# Mutating a minibinder against osmotically inducible protein C

The target was osmotically inducible protein C from Bacteroidota, possibly a single domain of it.

Target sequence: MLEYEINAHVLNGGIARAKANQSEIMFDATSGRDEVLPNPAELLLTSLAACMLKNVQRYSEILNISYRKARISIDGKRNDNPPFISEINYTLEIDTDENERTIVTLHKNILKFGTITNTLGKACKLEGTIRIVKY

Starting binder sequence: DNHYTREELIEMLRELLSIMKELKEEAEKIGNPDMQQILEVLMSNAEDYLEEFEEDDDIDDDELEEVELAIRYIRRVIKELEEALREEAQ

The predicted pose of the binder on its target:
Amino acid sequence: MLEYEINAHVLNGGIARAKANQSEIMFDATSGRDEVLPNPAELLLTSLAACMLKNVQRYSEILNISYRKARISIDGKRNDNPPFISEINYTLEIDTDENERTIVTLHKNILKFGTITNTLGKACKLEGTIRIVKY
Amino acid sequence: DNHYTREELIEMLRELLSIMKELKEEAEKIGNPDMQQILEVLMSNAEDYLEEFEEDDDIDDDELEEVELAIRYIRRVIKELEEALREEAQ
């Protein structure tokens, strides 16, 4: 069983820092909206992006799929009463010479075996597409 | 064109699933999570092919060839994992 731990604290003015592994992530913990730093919703969407991009690499290796680059765009909608993320939509773009059927298979595996993907899929409406692009 | 009929590919997929199930149990015994994940993914994909063959009567030659190539790849991975398991047992 894999277990995870992070530690975080507020700095001056509501800017905050989290230590994860050997890295630091700065974020907005103000009562309003910081001009620069990501807020909690954006951190949530970022964790999904990390999960999906990491799994593009992992399942491409397992399934013998070749690609050059992967990019993802994610947006989310916040319900106000009660507050929660009700919808998340993504577009995953793969620069590859593989055919569309292969990329559909990759997408199925990312959805089936992704930890954050499965967690968020149980919590809200999670939808998206994968497509081949050439850069 | 492909060398195998739909029925032959189904039998091959079932045989591979049986072999991979045994290998996954061995990988669990020795505590090798990387091998377990590889086998779980390949087994899931083989099961998807079987389900598609059982539910879809209109499978074209390109799909049959794709499955044949996947079977050849899975057999190669099985050989590599069996060799790795023998080395860890020593």
């Amino acid at each position: 069983m894999l277990e995870y731990e992070i530690n975080a604290h507020v700095l001056n003015g509501g800017i905050a820092r989290a230590k994860a592994n050997q890295s630091e992530i700065m974020f907005d913990a103000t009562s309003g909206r910081d001009e620069v730093l990501p807020n909690p919703a954006e951190l949530l969407l970022t964790s999904l992006a990390a999960c999906m991009l990491k799994n593009v690499q992992r399942y491409s290796e397992i399934l013998n799929i070749s690609y050059r680059k992967a990019r993802i765009s994610i947006d989310g909608k916040r319900n106000d009463n009660p507050p929660f993320i009700s919808e998340i939509n993504y577009t995953l773009e793969i620069d590859t010479d593989e055919n569309e059927r292969t990329i559909v298979t990759l997408h199925k595996n990312i959805l089936k075996f992704g930890t954050i993907t499965n967690t968020l899929g149980k919590a809200c409406k999670l939808e998206g597409t994968i497509r081949i692009v050439k850069y | 064109d492909n060398h195998y009929t739909r029925e032959e590919l189904i039998e091959m997929l079932r045989e591979l699933l049986s072999i991979m199930k045994e290998l996954k149990e061995e990988a669990e015994k020795i505590g090798n999570p990387d091998m377990q994940q590889i086998l779980e993914v390949l087994m899931s994909n083989a099961e998807d092919y079987l389900e598609e063959f059982e539910e879809d009567d209109d499978i074209d030659d390109d799909e049959l060839e794709e499955v044949e190539l996947a079977i050849r790849y899975i057999r190669r991975v099985i050989k590599e994992l069996e060799e790795a398991l023998r080395e860890e047992a020593q």

All structures and outcomes here were computed predictions, and nothing was measured in a lab.

## Round 1: E63I

Binder E63, on helix 3, lay against target R101 and formed a salt bridge with it. Isoleucine was predicted to strengthen binding, and E63I became the running best. I63 kept the packing without the charge, suggesting that nonpolar contact with the arginine mattered more here than the salt bridge.

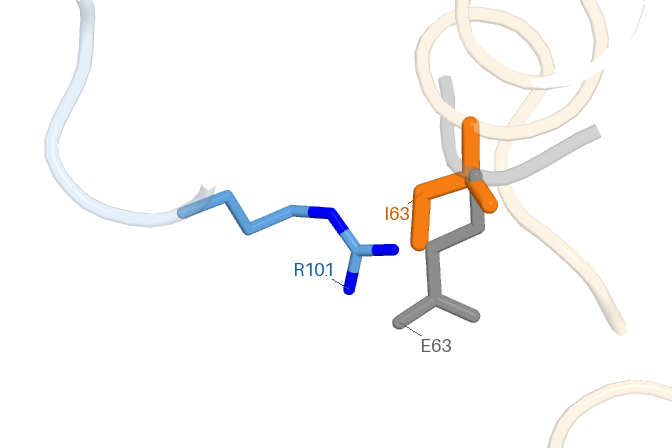
E63I beside target R101, with the old side chain gray, the new one orange and the target blue. These views use one predicted model apiece and draw its polar contacts as dashes; the description keeps to bonds found in a majority of the models.

## Round 2: N45D+E66Y

On binder helix 2, N45 touched target L63 and hydrogen-bonded to target N109, while E66 on helix 3 packed and paired with target R101. Predicted binding was far weaker, and the pair was dropped. The variant could not be placed reliably on the target, and neither mutation could be blamed alone.

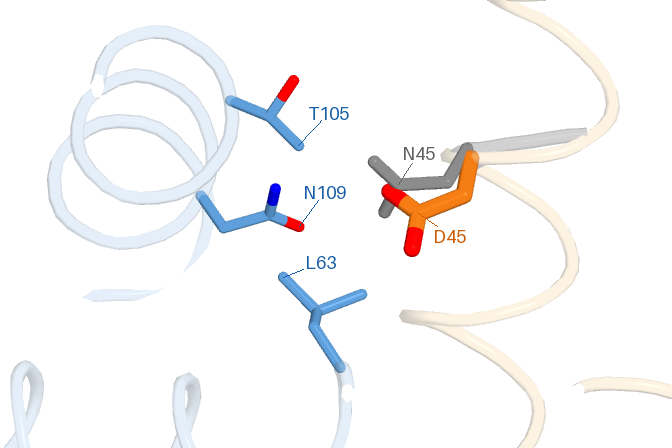
N45D, overlaid on the earlier pose, near target L63, T105 and N109.

## Round 3: I63D

Binder I63 rested against target R101. Aspartate was computed to be highly unfavorable, so isoleucine stayed. D63 made a salt bridge to the arginine but lost the packing, probably because it offered so little nonpolar surface.

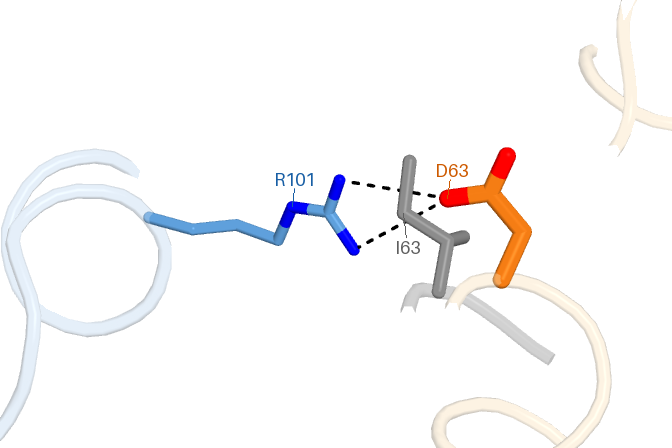
I63D beside target R101.

## Round 4: D48G

Binder D48, on helix 2, formed a salt bridge with target K108. The change to glycine was expected to hurt binding and was discarded. G48 had no lasting target contact, and binder E66 stopped packing against target R101, although binder Q37 gained packing with target Y59. Both the missing charge and glycine's low helix propensity may have contributed.

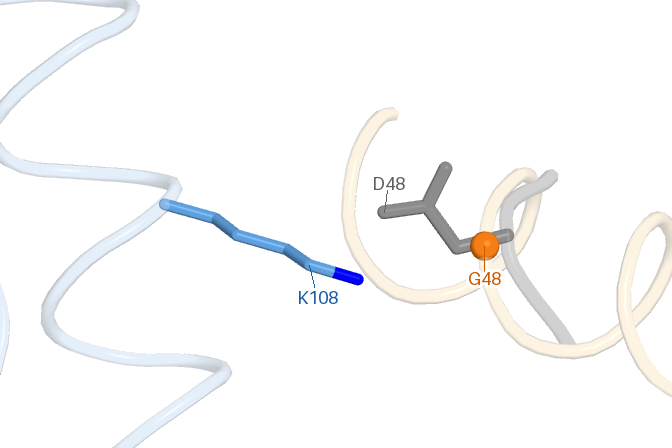
D48G beside target K108.

## Round 5: S44N

From helix 2, binder S44 hydrogen-bonded to target K112 and touched target F113. With asparagine, predicted binding was weaker, and the running best stood. N44 only grazed those residues, a loss that new packing between binder Q37 and target Y59 apparently did not repay.

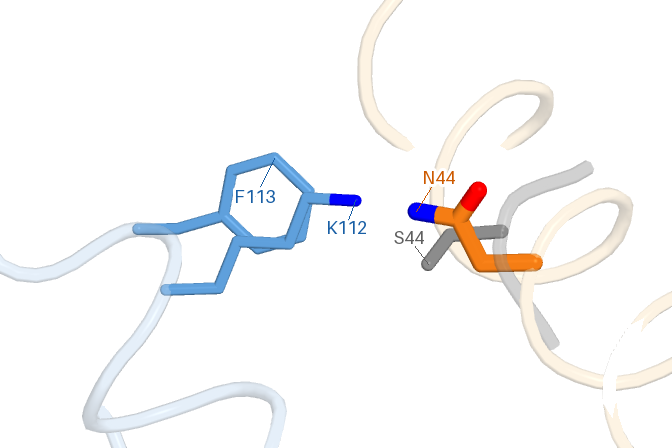
S44N near target K112 and F113.

## Round 6: L42F

Binder L42, on helix 2, sat against target I62. Phenylalanine was predicted to weaken binding greatly and was rejected. F42 reached both I62 and L63 of the target, but binder Y73 lost its hydrogen bond to the target I62 backbone. The larger ring may have disturbed that neighboring bond.

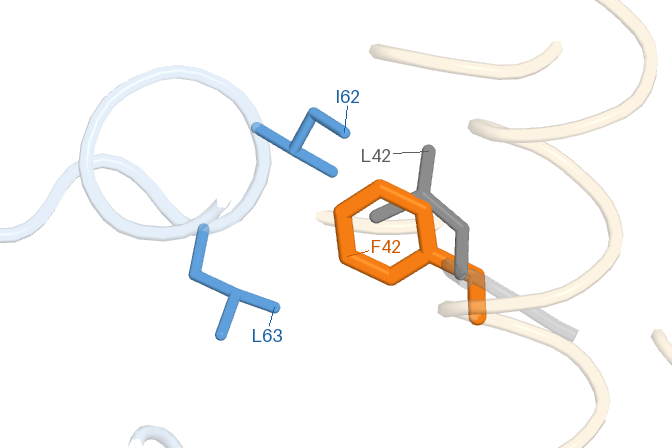
L42F near target I62 and L63.

## Round 7: D34Y

Binder D34, on helix 2, made a salt bridge to target R58. The mutation was computed to be unfavorable, so aspartate remained. Y34 found no stable partner, seemingly giving up a charge pair for nothing.

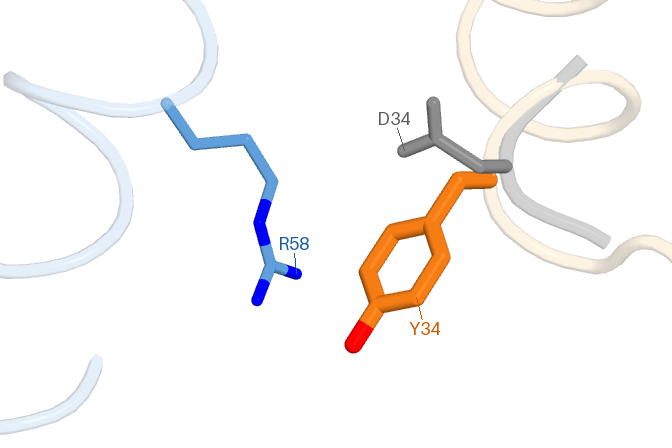
D34Y beside target R58.

## Round 8: E40R+Y73S

Binder E40, on helix 2, leaned on target F113. Binder Y73, on helix 3, hydrogen-bonded to the target I62 backbone and touched target loop residue N64. Together the mutations were expected to hurt binding, and neither was kept. R40 only brushed target F113, S73 made no lasting contact, and binder Q37 lost its hydrogen bond to target R58. Serine may have been too short, but the two effects were not separated.

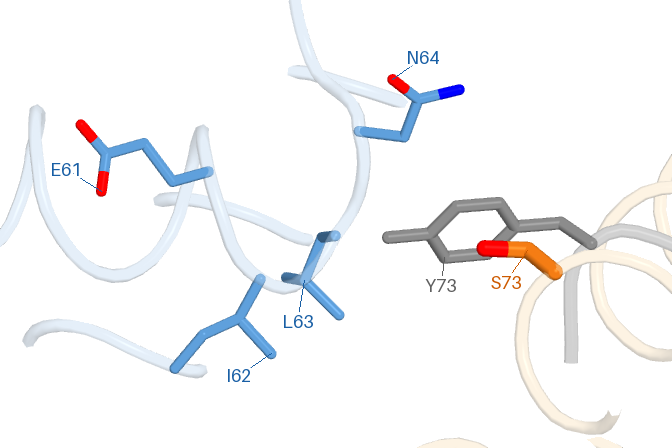
Y73S near target E61, I62, L63 and N64.

## Round 9: Q37E

Binder Q37, on helix 2, hydrogen-bonded to target R58 and Y59 and touched target I62. Predicted binding was stronger with glutamate, which joined E63I in the running best. E37 preserved the Y59 and I62 contacts and formed a salt bridge with R58. The gain probably came from adding a complementary charge with little change in shape.

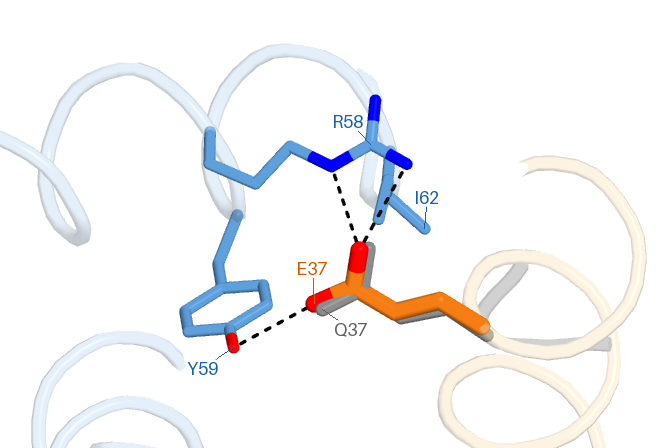
Q37E near target R58, Y59 and I62.

## Round 10: L85I

Binder L85, on helix 3, had no persistent contact with the target. Isoleucine left predicted binding about the same and was not adopted. I85 also stayed off the interface, consistent with a neutral swap.

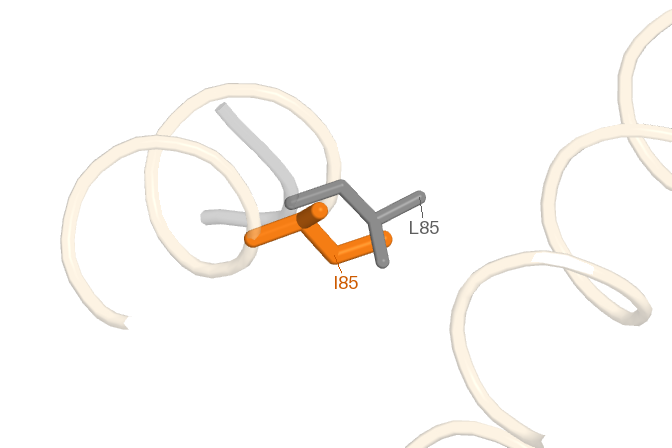
L85I, with no target residue close enough to draw.

## Round 11: E37M

Binder E37 paired with target R58, hydrogen-bonded to target Y59 and touched target I62. Methionine was predicted to weaken binding, so glutamate stayed. M37 lay against target Y59 and F113, while binder N45 lost its hydrogen bond to target N109. Nonpolar contact alone seemed a poor substitute for the polar bonds.

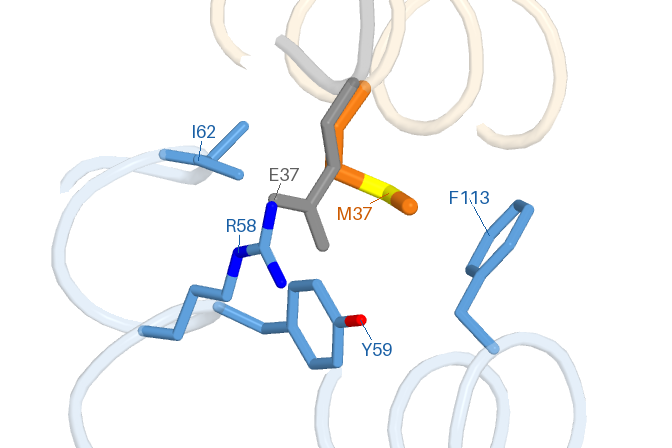
E37M near target R58, Y59, I62 and F113.

## Round 12: I63M

Binder I63, packed against target R101, was changed to methionine. This was computed to be unfavorable and was not carried forward. M63 scarcely met the arginine, suggesting that isoleucine's shape mattered as well as its hydrophobicity.

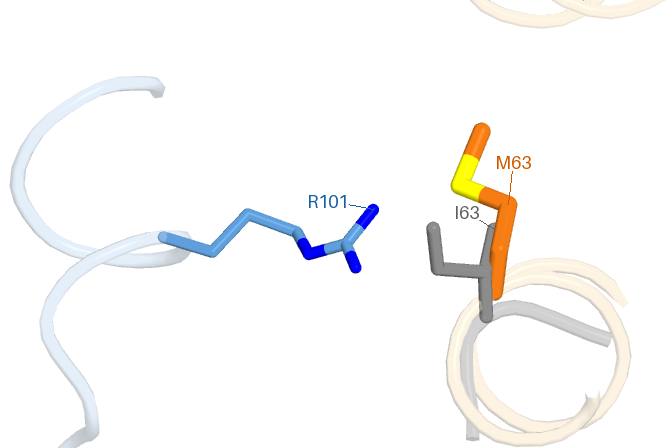
I63M beside target R101.

## Round 13: Y73L

Binder Y73 hydrogen-bonded to the target I62 backbone and rested on target N64. Leucine made predicted binding far weaker, and tyrosine was retained. No reliable pose emerged to explain this, though leucine's side chain could not have supplied the hydrogen bond.

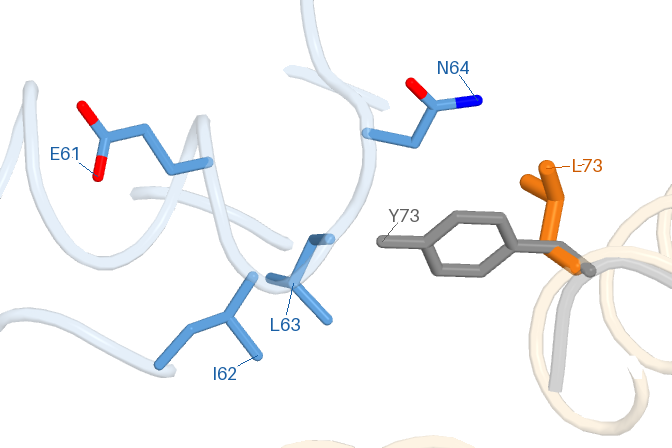
Y73L, overlaid on the earlier pose, near target E61, I62, L63 and N64.

## Round 14: E40Q

Binder E40 lay against target F113. Glutamine was computed to be roughly neutral, leaving the running best unchanged. Q40 made the same contact, so the charge appeared dispensable in this design.

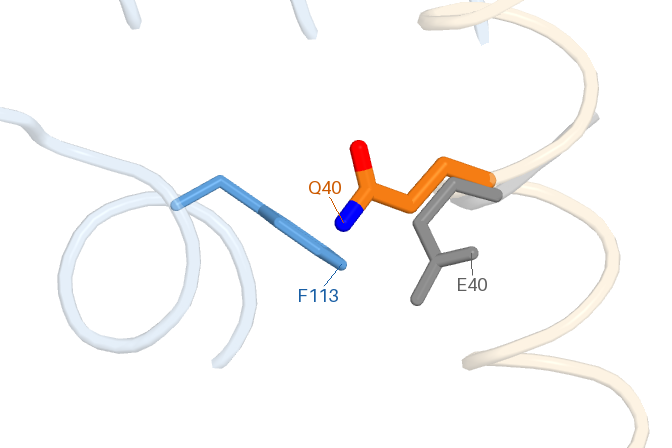
E40Q beside target F113.

## Round 15: E66R

Binder E66 met target R101 through packing and a salt bridge. Arginine was expected to hurt binding severely and was discarded. R66 still touched R101, and binder Y73 gained contact with target L63, but repulsion between the two arginines likely dominated.

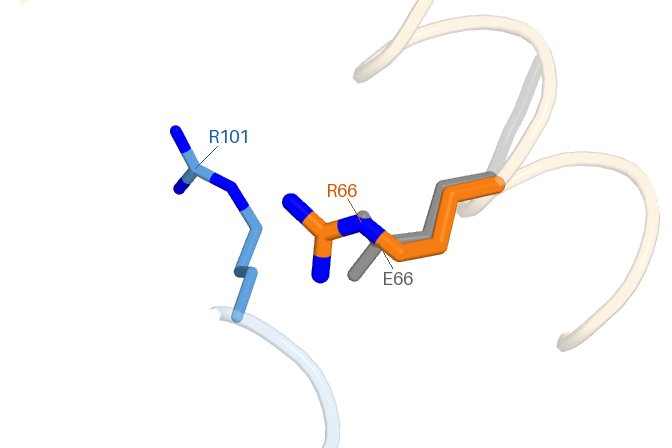
E66R beside target R101.

## Round 16: Y49F

Binder Y49, on helix 2, only skimmed target R101. Predicted binding was weaker with phenylalanine, so tyrosine stayed. F49 had no lasting target contact, and binder N45 came away from target L63. These small changes did not clearly explain the result.

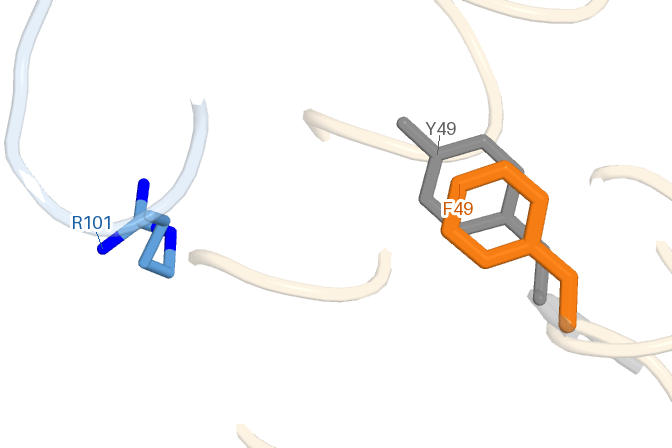
Y49F near target R101.

## Round 17: E37K+L42H

Binder E37 engaged target R58, Y59 and I62, and binder L42 also touched I62. The pair was computed to be strongly unfavorable and was dropped. K37 merely packed against target Y59, while H42 touched target I62 and hydrogen-bonded to its backbone. Binder D48 gained a salt bridge to target K112, but binder D34 lost its bridge to target R58, binder N45 its contact with target L63, and binder Y73 its backbone hydrogen bond. Charge reversal near R58 and a ring at binder position 42 were both plausible causes.

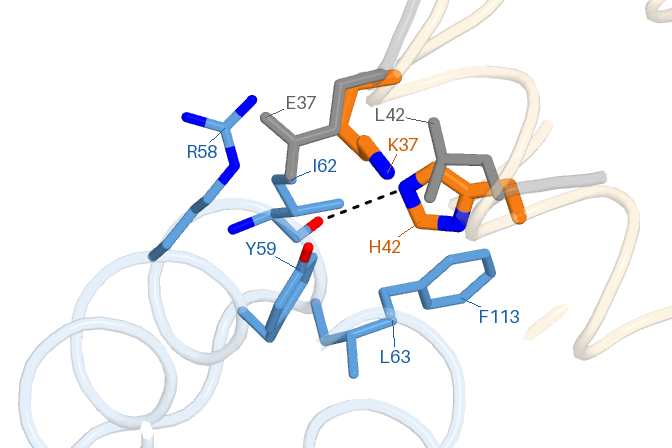
E37K+L42H near target R58, Y59, I62, L63 and F113.

## Round 18: S44D+Y73N

Binder S44 hydrogen-bonded to target K112 and touched target F113, while binder Y73 held the target I62 backbone and lay against target N64. The pair was predicted to strengthen binding greatly and entered the running best. D44 formed a salt bridge with K112, as did binder E40, and N73 preserved both of tyrosine's contacts. Binder E37 shifted its packing from target I62 to Y59 and F113. Binder N45 lost its hydrogen bond to target N109, and binder E66 its packing with target R101. Better charge pairing with the backbone bond intact may explain the gain, but neither mutation was tested alone.

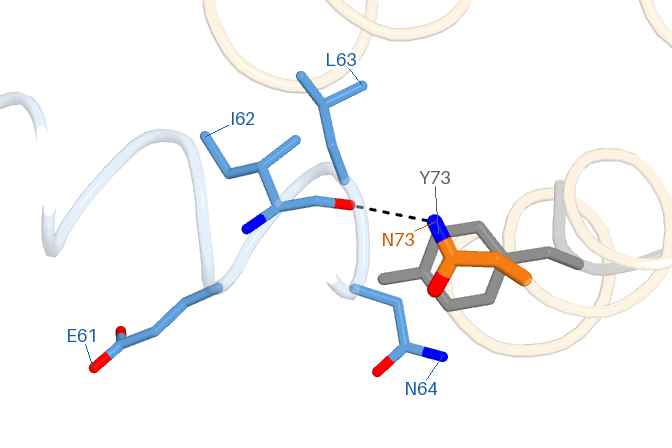
Y73N near target E61, I62, L63 and N64.

## Q37E+S44D+E63I+Y73N

The overall best design carried these four mutations. Its interface was confidently modelled, and its predicted binding was far stronger than at the start.

Final binder sequence: DNHYTREELIEMLRELLSIMKELKEEAEKIGNPDMQEILEVLMDNAEDYLEEFEEDDDIDDDILEEVELAIRNIRRVIKELEEALREEAQ

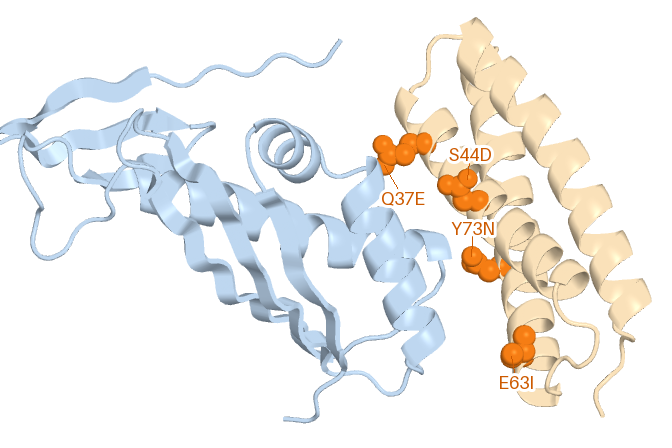
The final complex, with the target pale blue, the binder pale orange and the mutated side chains as orange spheres.

## What this target wants from a binder

The predictions favored a hydrophobic center surrounded by acidic side chains. Binder I38, V41 and L42 covered target I62, with V41 also reaching target Y59, L63 and F113, although positions 38 and 41 were never varied. Binder D34 and E37 paired with target R58, binder E40 and D44 with target K112, binder D48 with target K108, and binder E52 (untested) and E66 with target R101.

Binder position 63 did best with isoleucine packed against target R101, ahead of methionine or either acid. Position 73 appeared to need a hydrogen-bond donor able to reach the target I62 backbone, as tyrosine and asparagine did.

The predictions argued against removing the acids at binder positions 34, 37 and 48, putting a positive charge at 66, or using phenylalanine at 42 or 49, asparagine at 44 or leucine at 73.